# Substitutions in a minibinder against Brevibacillus pectate lyase

The starting design was a 94-residue minibinder that laid its four strands against a strand-rich face of pectate lyase from Brevibacillus. All structures and binding outcomes described here were predicted by computation, not measured.

Target sequence: MKSISKLAVLSATLSITLLTANASANSISGTGEDYEIVAKGSSVHVKGNSGFVSAFTEGEGSDLNRVRVESIIYVNGQKQSPTLVGSGTSYASVDYDANPTRLTSLRISSTHFAYNKVNEYKRSTSSDQWP

Starting binder: MSLADRIAARGFDAREAPDIPDSSHAVVDLPDGLTRIHVRAVQGRAVVEVRSKDERIEPFQIIRPFDGDVDRLVDALRALERDPTEAAVRRFAQ

The binder's His25, His38, Arg40 and Glu49 gathered around target Tyr91, while its Val42, Arg45, Val47 and Ile63 covered target Phe52. Binder Gln61 hydrogen-bonded to target Ser43 and Ser54. Salt bridges joined binder Arg40, Arg45 and Arg51 to target Asp95, Asp97 and Glu60, respectively. Each trial altered the best binder so far, called the parent.

## Trial 1

Leucine in place of Val70 left predicted affinity about the same. Neither side chain made lasting contact with the target from this site in the second helix, and the parent was kept.

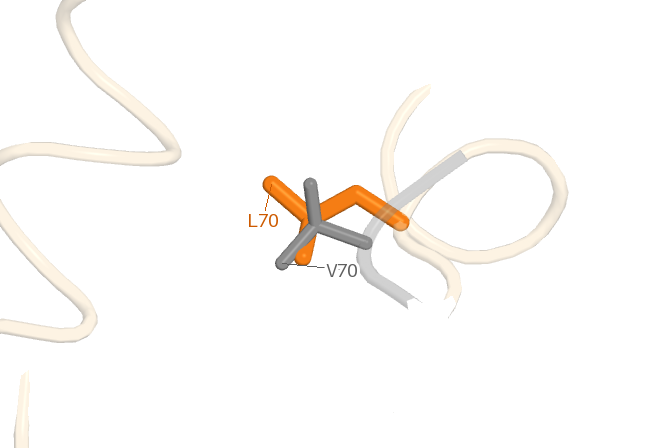
Leucine in place of Val70, with the old side chain gray and the new one orange; target residues, blue in close-ups, were too distant to draw. Only one of the repeated predictions is pictured each time, with dashes for its possible hydrogen bonds; a bond that most other predictions lack is treated as absent in the text.

## Trial 2

With glutamate in place of Asp19 and aspartate in place of Gln61, the binder was expected to bind far less tightly, and the parent stayed. Loop residue Asp19 had hydrogen-bonded to target Ser90, and Gln61, on the fourth strand, to target Ser43 and Ser54. The variant could not be placed reliably. A short, charged side chain may have been costly beside target Phe56, but neither substitution was tested alone.

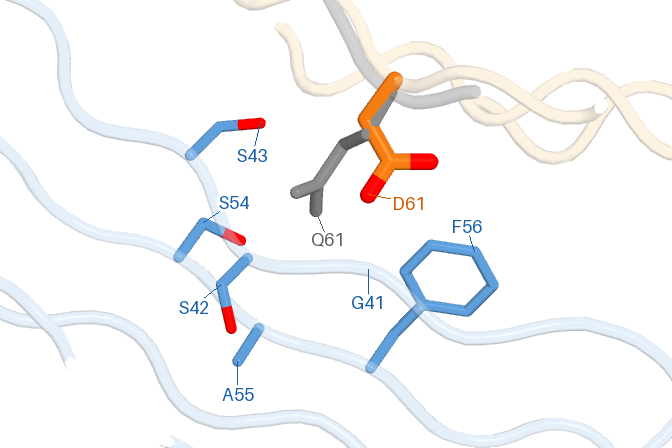
Aspartate in place of Gln61, overlaid on the parent's pose near target Ser43, Ser54 and Phe56.

## Trial 3

Arginine in place of Glu16 and leucine in place of Gln61 were evaluated together, and the prediction was favorable. Loop position 16 stayed off the interface. Leu61 gave up glutamine's hydrogen bonds but lay against target Gly41 and Ser42 as well as Ser43, Ser54 and Phe56. Broader packing may have helped, though leucine's share was not isolated. Both substitutions were carried forward.

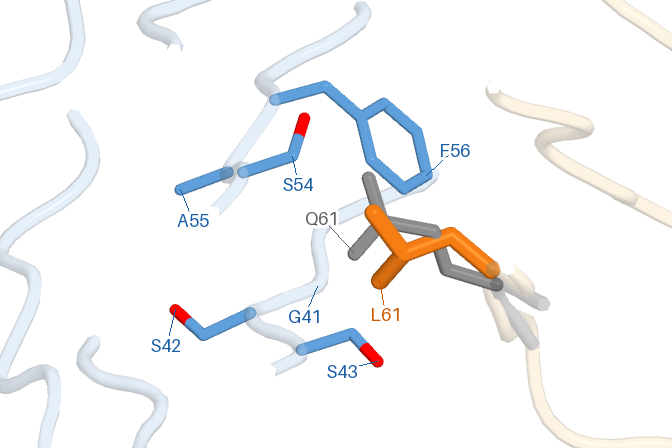
Leucine in place of Gln61, among target Gly41, Ser42, Ser43, Ser54 and Phe56.

## Trial 4

Tyrosine in place of Arg45 raised predicted affinity and was adopted. On the third strand, arginine had touched target Phe52, hydrogen-bonded to Ser50 and paired with Asp97. Tyrosine rested against target His45 and Phe52. Binder Ile63 gained a backbone hydrogen bond to that histidine, while binder Val47 left the phenylalanine. Fitting a ring against these aromatic neighbors was apparently worth more than the salt bridge.

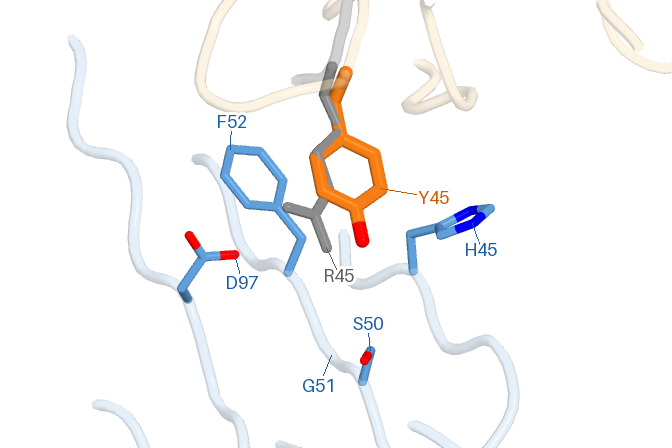
Tyrosine in place of Arg45, with target His45, Ser50, Phe52 and Asp97.

## Trial 5

With tyrosine in place of Leu61, much weaker binding was expected, so leucine remained. Tyrosine touched the same target residues and added a hydrogen bond to Ser54. However, binder Glu49 lost its hold on target Tyr91 and sat near the like-charged target Glu58, and binder Pro59 left target Ala39. The larger ring probably disturbed the surrounding fit.

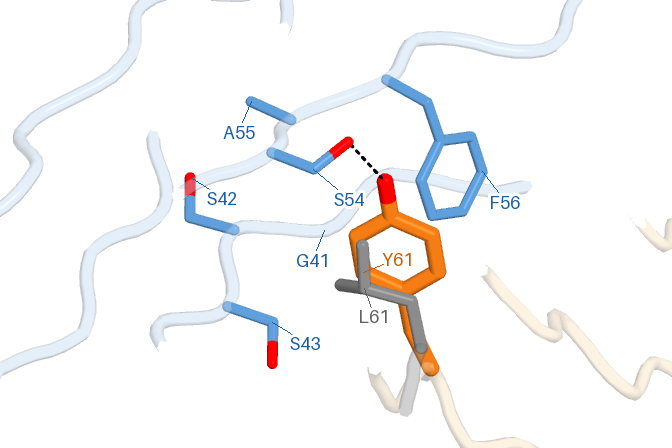
Tyrosine in place of Leu61, beside target Ser43, Ser54 and Phe56.

## Trial 6

For methionine in place of His25 with phenylalanine in place of Ile63, the prediction was strongly unfavorable, and neither was kept. Met25, on the first strand, still touched target Tyr91. Phe63, on the fourth, lost isoleucine's contact with target Val44 and its backbone bond to target His45. Hydrogen bonds from binder His38 to target Glu58 and binder Arg40 to target Ser54 also disappeared. Extra bulk at 63 may have shifted the strands, although methionine could share the blame.

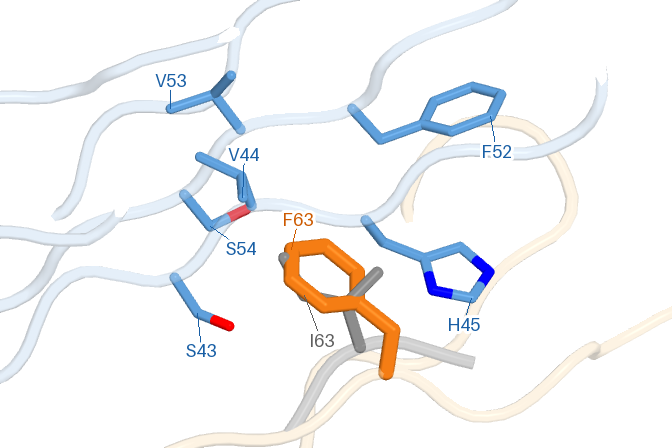
Phenylalanine in place of Ile63, with target Val44, His45 and Phe52.

## Trial 7

Asparagine in place of Asp19, glutamate in place of Arg40 and arginine in place of Ile63 sharply lowered predicted affinity and were dropped. No dependable binding arrangement emerged. Glutamate reversed the second-strand charge that had paired with target Asp95, and arginine brought charge to a packed site beside target Phe52 and Val53. Either could have hurt, while binder Asp19 had only grazed the target in this parent.

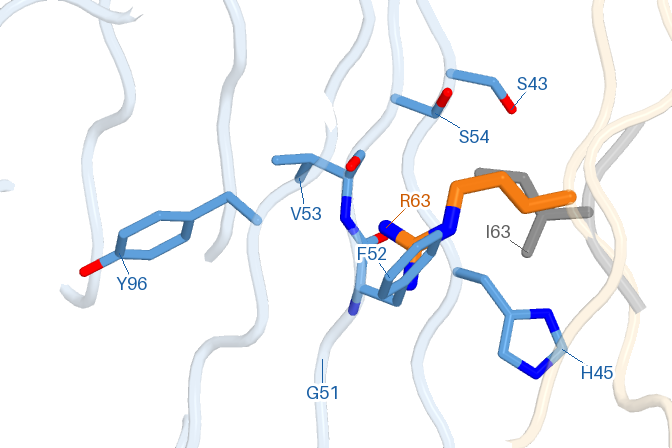
Arginine in place of Ile63, overlaid on the parent's pose near target His45, Phe52 and Val53.

## Trial 8

With threonine in place of Ser2, alanine in place of Pro18 and serine in place of Glu49, the binder was expected to bind more tightly, and it became the parent. Loop positions 2 and 18 had no stable target contacts. On the third strand, Ser49 kept glutamate's contact with target Phe56 and its hydrogen bond to target Tyr91. Binder Arg40 traded that tyrosine for a bond to target Ser93, and binder Asp19 bonded again to target Ser90. Removing an acid near target Glu58 may have helped, but the substitutions were not separated.

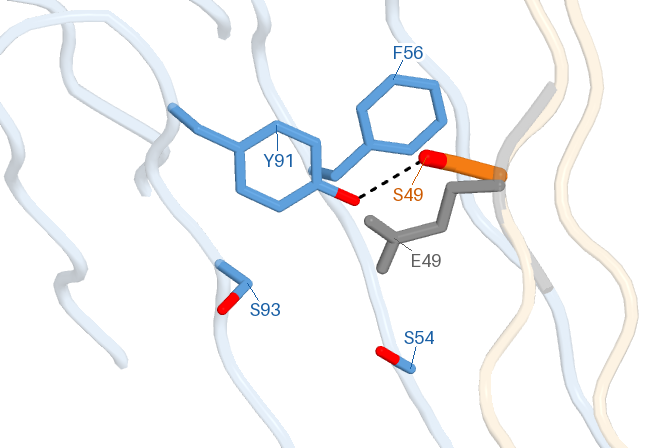
Serine in place of Glu49, with target Ser54, Phe56, Tyr91 and Ser93.

## Trial 9

Glutamine in place of Leu61 and alanine in place of Arg90 were evaluated together, and the prediction was neutral, leaving the parent unchanged. Position 90, in the third helix, was off the interface. Gln61 exchanged most of leucine's packing for additional hydrogen bonding to target Ser43 and Ser54, seemingly an even trade in this background.

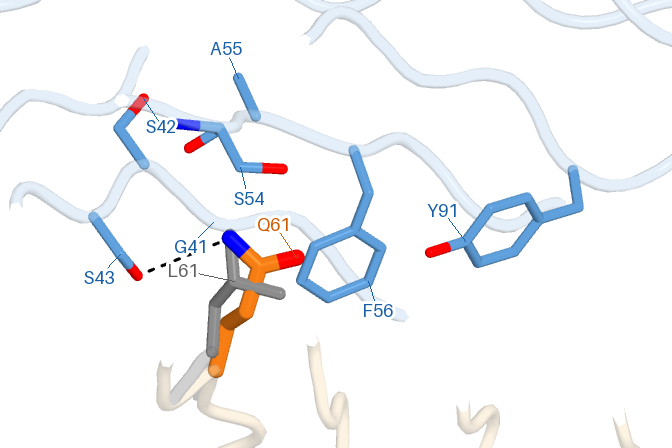
Glutamine in place of Leu61, near target Ser43, Ser54 and Phe56.

## Trial 10

Serine in place of Asp19, tryptophan in place of His38 and asparagine in place of Arg40 greatly lowered predicted affinity, and none was retained. Ser19 lost the hydrogen bond to target Ser90, while Trp38, on the second strand, preserved contacts with target Glu58 and Tyr91. Asn40 bonded to that tyrosine but lacked arginine's links to target Ser54, Ser93 and Asp95. The missing salt bridge was a plausible cause, though not an isolated one.

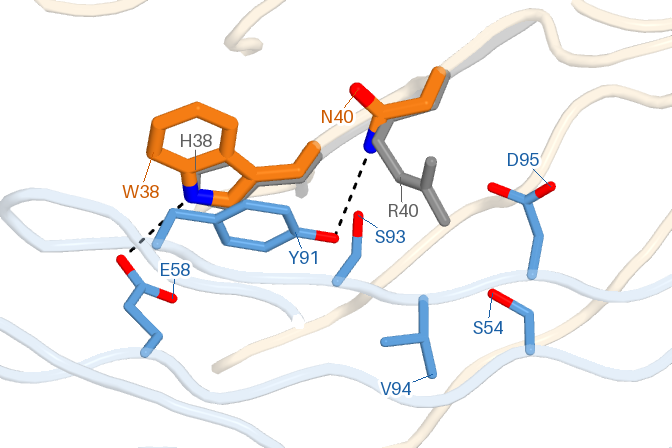
Asparagine in place of Arg40 and tryptophan in place of His38, with target Glu58, Tyr91, Ser93 and Asp95.

## Trial 11

With glutamine in place of Leu61 and glutamate in place of Val89, the binder was expected to bind about as tightly, so the parent stood. Position 89, in the third helix, did not engage the target. Gln61 again bonded to target Ser43 and Ser54. Binder Arg40 regained target Tyr91, perhaps offsetting the backbone bond lost between binder Ile63 and target His45.

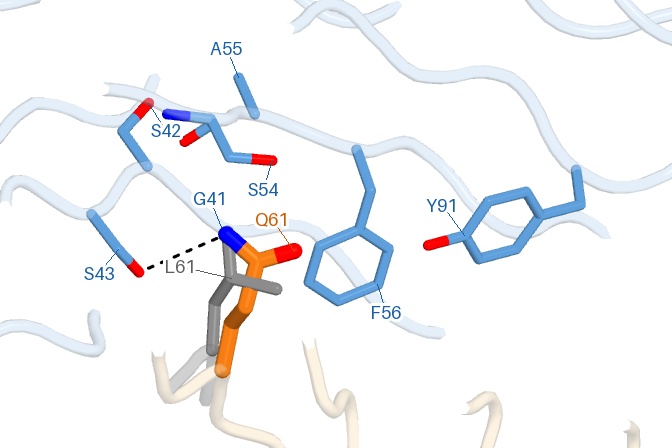
Glutamine in place of Leu61, with target Ser43, Ser54, Phe56 and Tyr91.

## Trial 12

Lysine in place of Glu55 was predicted to be neutral and was not adopted. This loop position had no steady partner on the target with either charge.

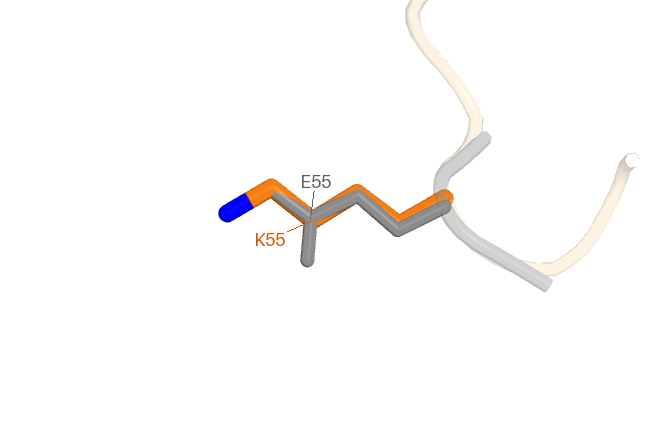
Lysine in place of Glu55, with no target residue near enough to draw.

## Trial 13

Alanine in place of Val48 and valine in place of Leu80 kept predicted affinity roughly unchanged, and the parent stayed. These positions, on the third strand and second helix, made no persistent target contact before or after shortening.

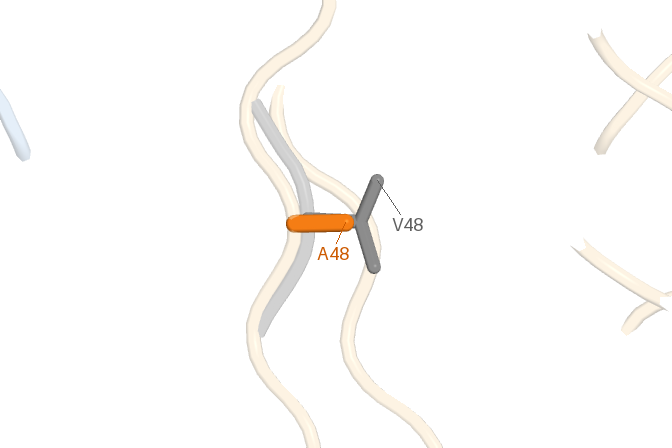
Alanine in place of Val48, with no target residue within drawing range.

## Trial 14

With glutamate in place of Asp29, about equally tight binding was expected, and aspartate was retained. This first-strand position stayed clear of the target. Binder Arg36 gained salt bridges to target Glu58 and Glu60, and the contacts did not explain why no benefit followed.

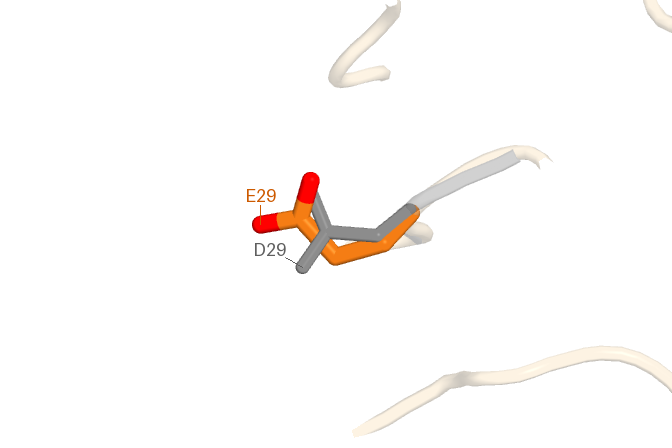
Glutamate in place of Asp29, with no target residue close enough to show.

## Trial 15

For alanine in place of Val48 with glutamine in place of Leu61, the prediction was neutral, and neither was carried forward. Position 48 remained outside the interface. Gln61's bonds to target Ser43 and Ser54 appeared to compensate for reduced packing by binder positions 61 and 63.

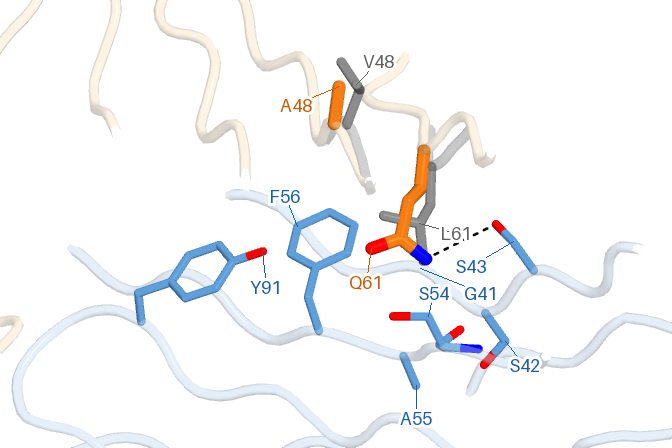
Glutamine in place of Leu61 and alanine in place of Val48, with target Ser43, Ser54 and Phe56.

## Trial 16

Isoleucine in place of Ser49 lowered predicted affinity, so serine stayed. Isoleucine touched target Phe56 and Tyr91 but had no hydroxyl to bond with the tyrosine. Binder Arg40 also lost its bond to target Ser54, and binder Leu61 its backbone bond to target Ser43, suggesting that the branched side chain crowded its neighbors.

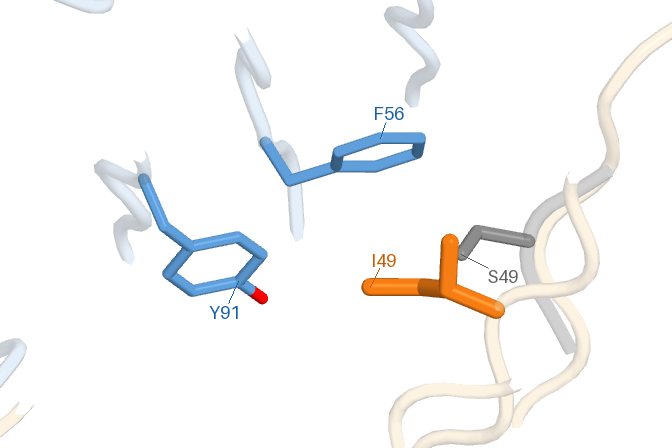
Isoleucine in place of Ser49, beside target Phe56 and Tyr91.

## The final design and what the target favored

The best design came from trial 8 and was predicted to bind far better than the start, with a confidently modelled interface. It carried Thr2, Arg16, Ala18, Tyr45, Ser49 and Leu61.

Final binder: MTLADRIAARGFDARRAADIPDSSHAVVDLPDGLTRIHVRAVQGYAVVSVRSKDERIEPFLIIRPFDGDVDRLVDALRALERDPTEAAVRRFAQ

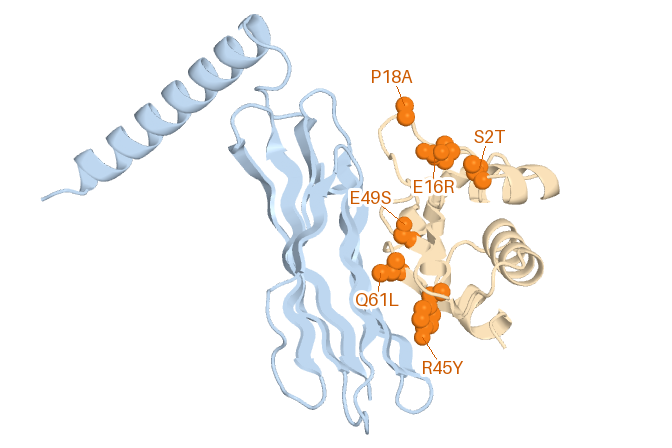
The final complex, with the target pale blue, the binder pale orange and side chains that differ from the start as orange spheres.

The predictions favored an aromatic residue at binder position 45, against target His45 and Phe52, the only gain traced to a single substitution. Alongside it, they favored isoleucine at 63 and leucine at 61, whose backbones bonded to target His45 and Ser43. Glutamine served about as well at 61 in later trials, suggesting that moderate size and no charge mattered more than hydrophobicity there.

Around target Tyr91, the favored design was polar: a small hydrogen-bonding serine at binder position 49, histidines at 25 and 38, and arginine at 40 to meet target Asp95. Binder Asp19 bonded to target Ser90, and binder Arg51, never varied, paired with target Glu60.

The predictions argued against tyrosine at binder position 61 and isoleucine at 49. On the weaker evidence of combined substitutions, they also argued against aspartate at 61, phenylalanine or arginine at 63, and replacing Arg40. Trials confined to positions off the interface made little predicted difference.